The target is a YitH/HolE acetyltransferase (GNAT) domain-containing protein from Cytobacillus horneckiae. Its binding site combines exposed strand edges with hydrophobic and charged patches on neighboring helices and loops.

Target sequence: MIANEKYTLEAMKNENFTNVVHIDEQAFGAKRQTFLIHRMRQAKECIVLKEGDSVKGFGMAIAYRDYLRLGPIIAPNTAAALLIIHRLAENHTGTIRIDVPAEQIEFTQAIESEGFEFVNQPPIMMMNGQSLSNRNGTLYSISAQIFG

The starting design is a 65-residue minibinder: NAAEEVANDPYVQHEFRDFGLTARANPDSTLDLEATDGRRFRLRPATEAERPLAHRNMQFGPAPN

All structures and binding outcomes here come from computer prediction, not experiment. Each design is built on the current lead, initially the starting design, and compared with it. Substituted positions are the binder's; residues written like Y67 are the target's unless stated otherwise.

Q: Binder Y11 rests on Y67 and R97, and binder A54 makes a backbone hydrogen bond with A102. What follows from Y to Q at position 11 and A to E at position 54?

A: Predicted binding is about the same, so the lead stays. Glutamine keeps only Y67, while glutamate adds a hydrogen bond to Q121 and packs on I124. Loss and gain may cancel.

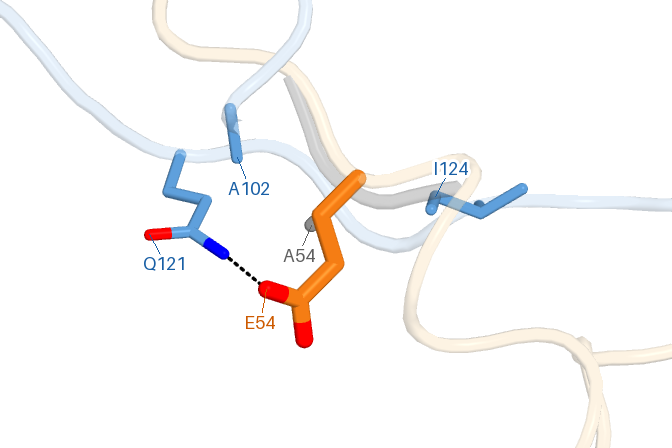
A to E at position 54 near A102, Q121 and I124, with the old side chain gray, the new one orange and target residues blue. Dashes in these pictures mark polar contacts in a single prediction; the discussion ignores those that don't recur across predictions.

Q: Binder F16 touches I146, while binder N57 lies against D99 and hydrogen-bonds to N120. How do F to L at position 16 and N to S at position 57 fare?

A: The pair is computed to be favorable and enters the lead. Leucine still touches I146, and serine hydrogen-bonds to D99, N120 and Q145. A small hydroxyl plausibly suits this polar cluster, though neither substitution is tested alone.

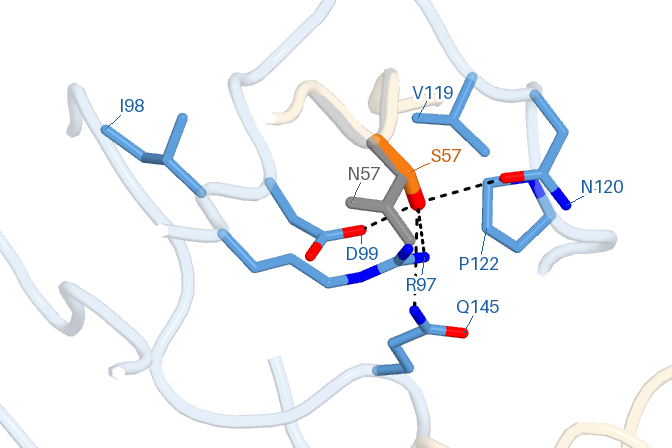
N to S at position 57, with D99, N120 and Q145.

Q: Binder F19 packs against F35, H38, R39 and F147, and binder L33 against I146. What about F to H at position 19 with L to V at position 33?

A: By the model, this design is far less likely to bind and is dropped. Histidine hydrogen-bonds to R39 and Q42 but leaves F35 and H38, valine makes no steady contact, and binder D18 loses its salt bridge to R39. The new polar bonds probably cannot repay these losses.

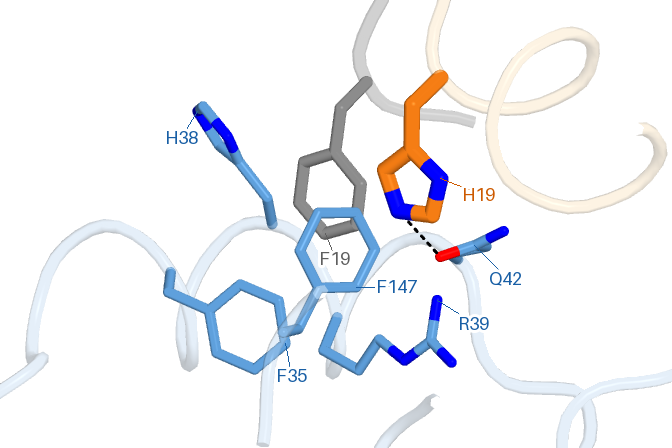
F to H at position 19, with F35, H38, R39, Q42 and F147.

Q: Binder R44 and A46 pack on M126 and I124, respectively, and bond to their backbones. What happens with R to N at position 44 and A to Q at position 46?

A: The result is computed to be strongly unfavorable, and the lead stands. The model cannot place this binder with confidence, so no contacts explain why. Disturbed backbone pairing is one possibility.

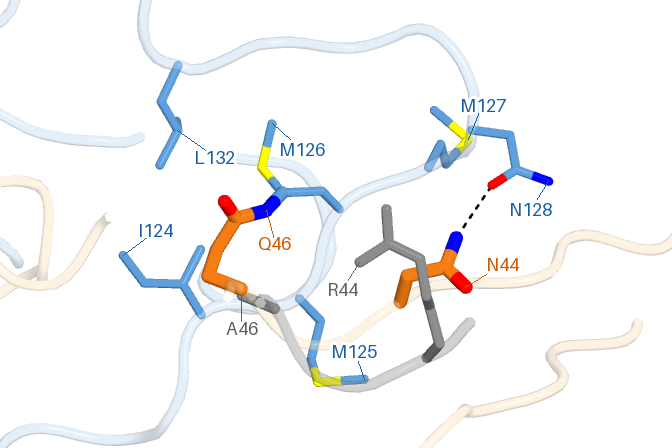
R to N at position 44 and A to Q at position 46, near I124 and M126.

Q: Binder V6 sits on P123 and M125, and binder S57 bonds to D99, N120 and Q145. Do V to I at position 6 and S to R at position 57 matter?

A: The prediction hardly moves, and neither is kept. Isoleucine retains valine's partners. Arginine trades serine's side-chain hydrogen bonds for a salt bridge with D99, perhaps offset by the nearby positive charge of R97.

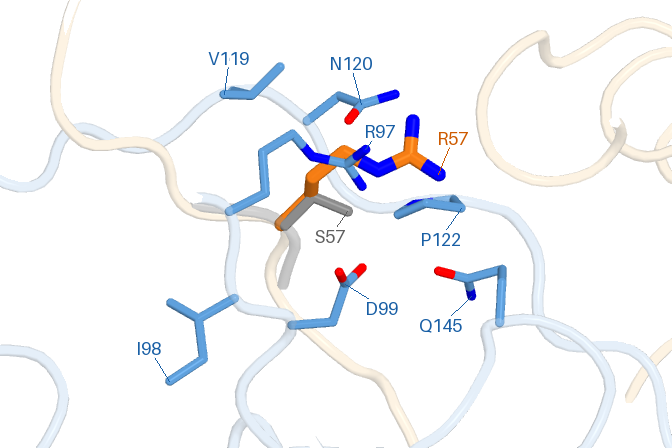
S to R at position 57, with R97, D99 and N120.

Q: Binder V6 touches P123 and M125, while binder A63 only grazes T95. What comes of V to Y at position 6 and A to M at position 63?

A: Binding is less likely, by the model, so both are discarded. Tyrosine adds P122 and a hydrogen bond to the Q145 backbone, while methionine still just brushes T95. Binder D18 loses Q42 and binder H55 loses P122, suggesting that the ring may shift the binder's seating.

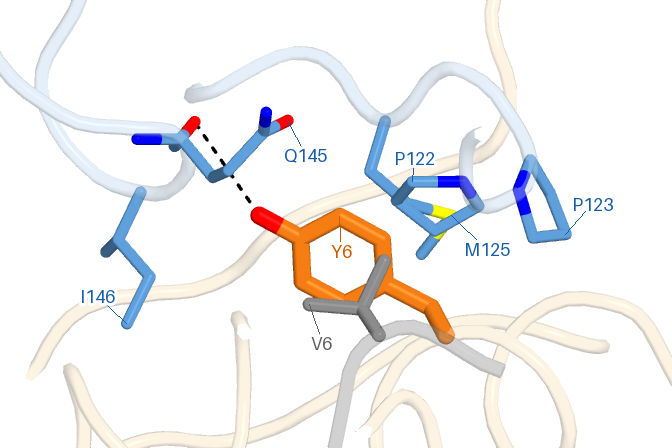
V to Y at position 6, with P122, P123, M125 and Q145.

Q: Binder M58 lies among T108, I111, E112, F116 and E117. What does M to L at position 58 do?

A: It is computed to be neutral and is not adopted. Leucine adds V100 and F118, but seems to be simply another adequate filler for this largely hydrophobic pocket.

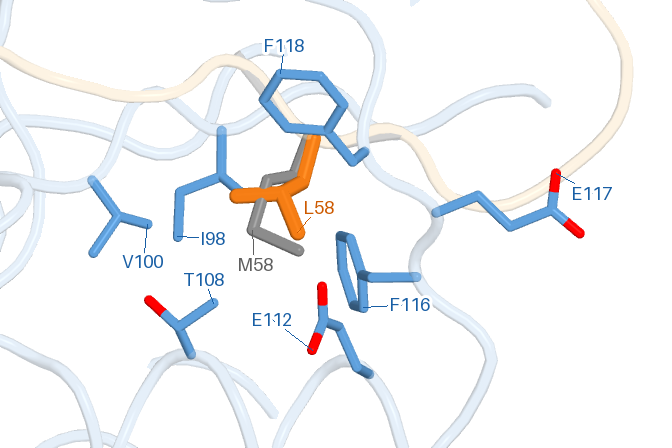
M to L at position 58, with V100, T108, F116 and F118.

Q: Binder V12 packs on Q145 and I146. How does V to F at position 12 turn out?

A: The model rates it unfavorable, and valine stays. Phenylalanine keeps only I146, binder L16 loses I146, and binder S57 loses its bond to Q145. The ring probably crowds this spot.

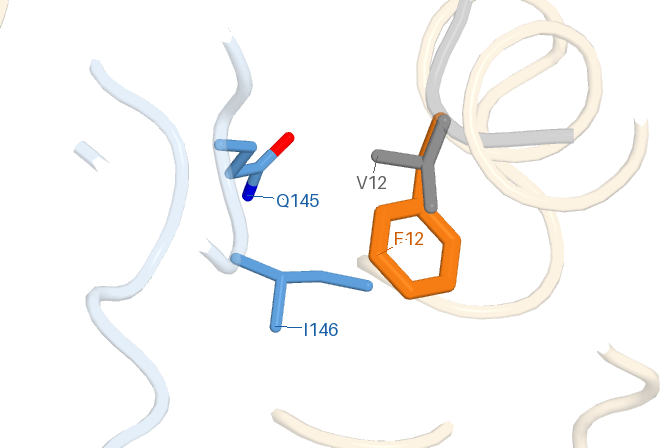
V to F at position 12, with Q145 and I146.

Q: Binder A54 and P62 hydrogen-bond through their backbones to A102 and T95, respectively. What is the effect of A to V at position 54 and P to A at position 62?

A: This design is less likely to bind, by the model, and is set aside. Valine adds packing on A102 and Q121, but the T95 bond disappears, as does binder R42's backbone bond with N128. Proline's rigidity may help hold its loop, though either substitution could be responsible.

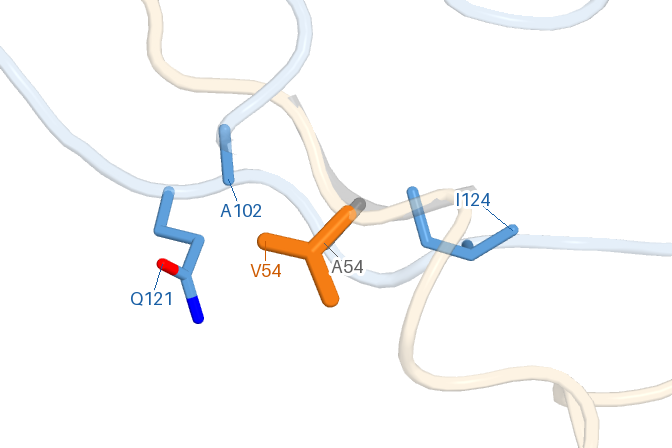
A to V at position 54, with A102, Q121 and I124.

Q: Binder H55 touches P122 and I142, and binder M58 occupies the pocket by I111 and F116. What results from H to F at position 55 and M to F at position 58?

A: Together they are computed to be favorable, and both are carried forward. The ring at 55 adds D99 and Q145, and the one at 58 adds V100 and F118. Fuller nonpolar packing is a likely reason, but leucine reaches the same residues at 58 without benefit, and the credit cannot be divided.

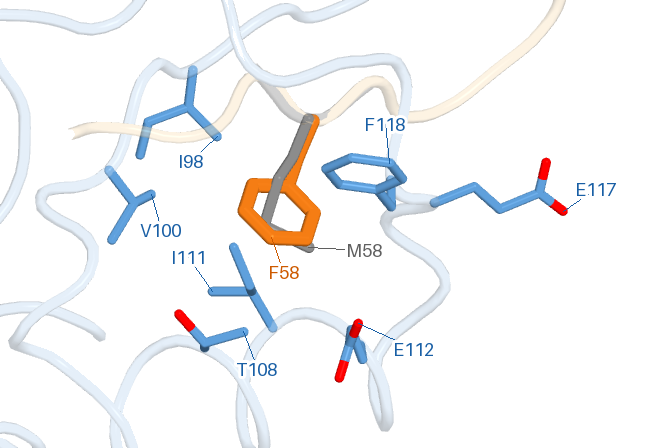
M to F at position 58, with V100, I111 and F118.

Q: Binder A54 bonds to the A102 backbone and touches I124, while binder S57 bonds to D99, N120 and Q145. What about A to W at position 54 and S to L at position 57?

A: Binding becomes far less likely, by the model, and the lead is retained. Tryptophan adds Q121. Leucine keeps the backbone pairing but puts a nonpolar group against R97 and D99, with no side-chain hydrogen bonds. That mismatch may be costly, as may tryptophan's bulk.

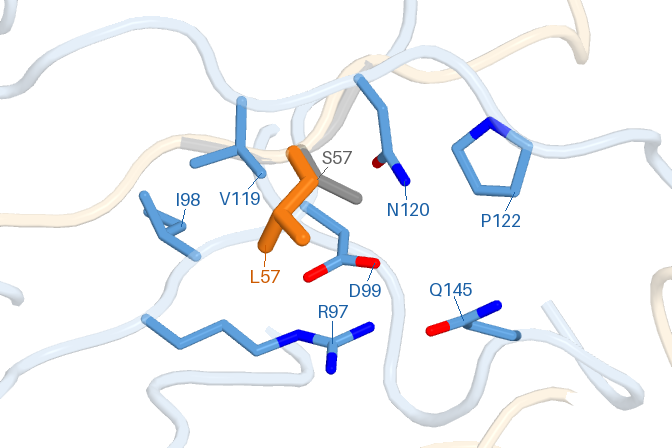
S to L at position 57, with R97, D99, N120 and Q145.

Q: Binder D9, in a loop, scarcely reaches Q145. What does D to N at position 9 bring?

A: The substitution is computed to be favorable and joins the lead. Asparagine hydrogen-bonds to Q145, and binder E15 gains packing on I146. A neutral amide, able to both donate and accept hydrogen bonds, probably suits Q145 better.

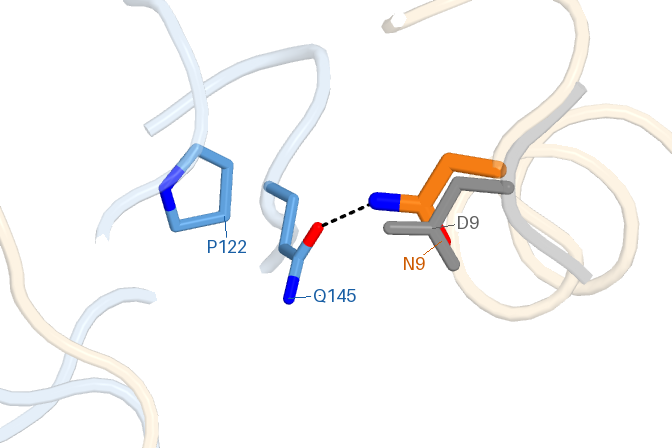
D to N at position 9, with P122 and Q145.

Q: Binder F58 fills the pocket lined by V100, I111, F116 and F118. How does F to Y at position 58 compare?

A: Predicted binding is essentially level, so phenylalanine remains. Tyrosine touches the same residues, and its hydroxyl finds no hydrogen-bond partner on the target.

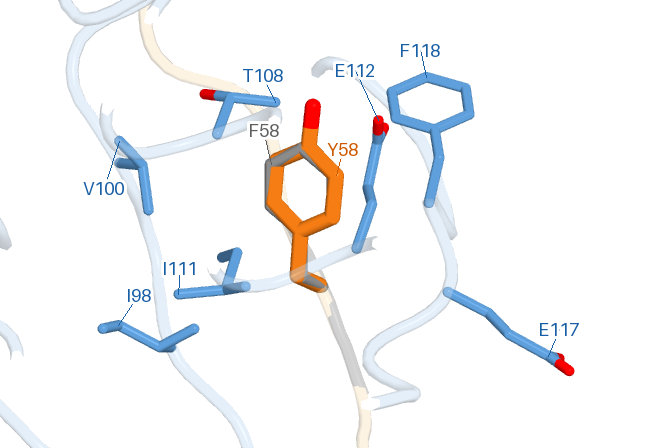
F to Y at position 58, with V100, I111 and F118.

Q: Binder Y11 lies against Y67 and R97. What happens with Y to K at position 11?

A: It is computed to be strongly unfavorable and is rejected. Lysine touches both residues but brings positive charge close to R97. Since the glutamine design tolerates losing the ring, repulsion is the likelier cause.

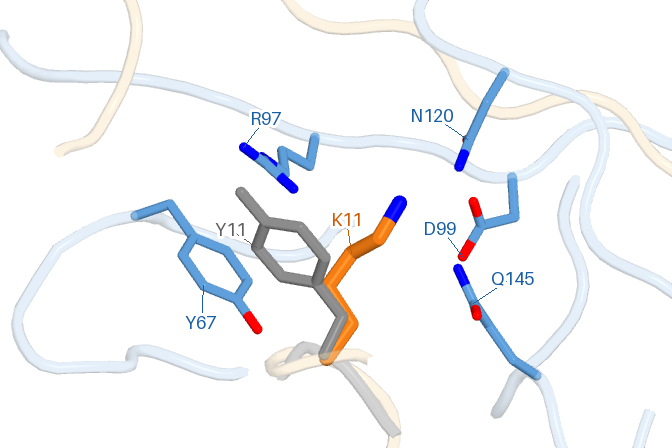
Y to K at position 11, with Y67 and R97.

Q: Binder L53 packs on M126, L132 and R135. What follows from L to F at position 53?

A: The model sees little difference, and leucine stays. Phenylalanine keeps L132 and R135 but loses M126, so extra size seems to offer nothing here.

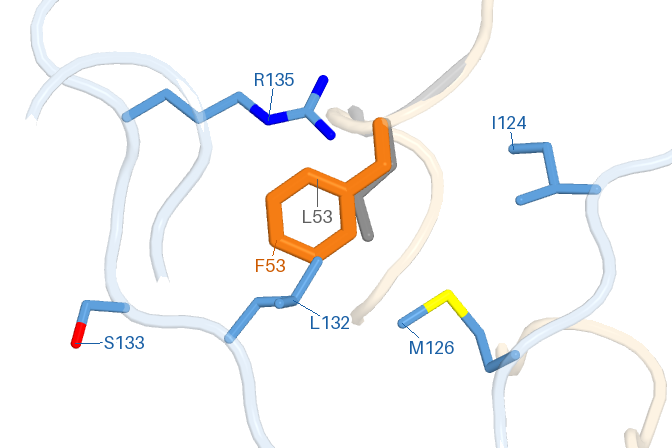
L to F at position 53, with M126, L132 and R135.

Q: Binder Y11 touches Y67 and R97, and binder L43 touches M125, M126, M127 and I146. How do Y to I at position 11 and L to W at position 43 fare?

A: The pair is computed to be neutral and is not kept. Both retain their partners, with isoleucine adding Q145 and tryptophan adding F147. Binder L33 loses F147 and binder F41 loses M127, so packing may merely be redistributed.

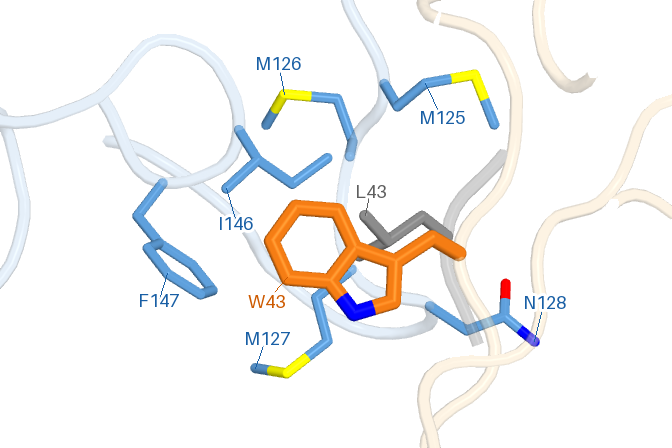
L to W at position 43, with M125, M126, M127, I146 and F147.

The best design overall carries D to N at position 9, F to L at 16, H to F at 55, N to S at 57 and M to F at 58. By the model, it is far more likely to bind than the start, and its interface is predicted with confidence.

Final sequence: NAAEEVANNPYVQHELRDFGLTARANPDSTLDLEATDGRRFRLRPATEAERPLAFRSFQFGPAPN

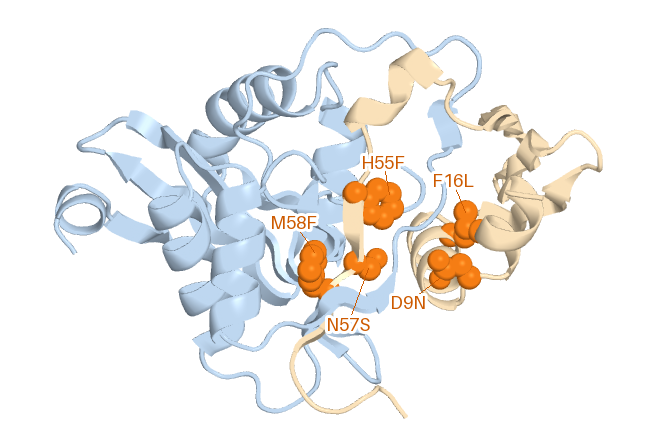
The whole final complex, with the target pale blue, the binder pale orange and side chains that differ from the start as orange spheres.

For this target, the predictions favor keeping the backbone pairing of binder positions 54 to 60 with the target's strands, and of 42 to 46 along I124 to N128. They favor phenylalanine at 19 against F35 and F147, and at 55 against P122 and I142, with a hydrophobic or aromatic side chain in the pocket at 58. Polar groups suit position 57, where serine meets D99, N120 and Q145, and position 9, where asparagine meets Q145.

The clearest things to avoid, by the model, are positive charge at 11 beside R97 and a bulky ring at 12. Paired substitutions also suggest caution with a ring at 6, histidine at 19, shortening 33, large hydrophobic residues at 54, leucine at 57, and replacing binder R44, A46 or P62.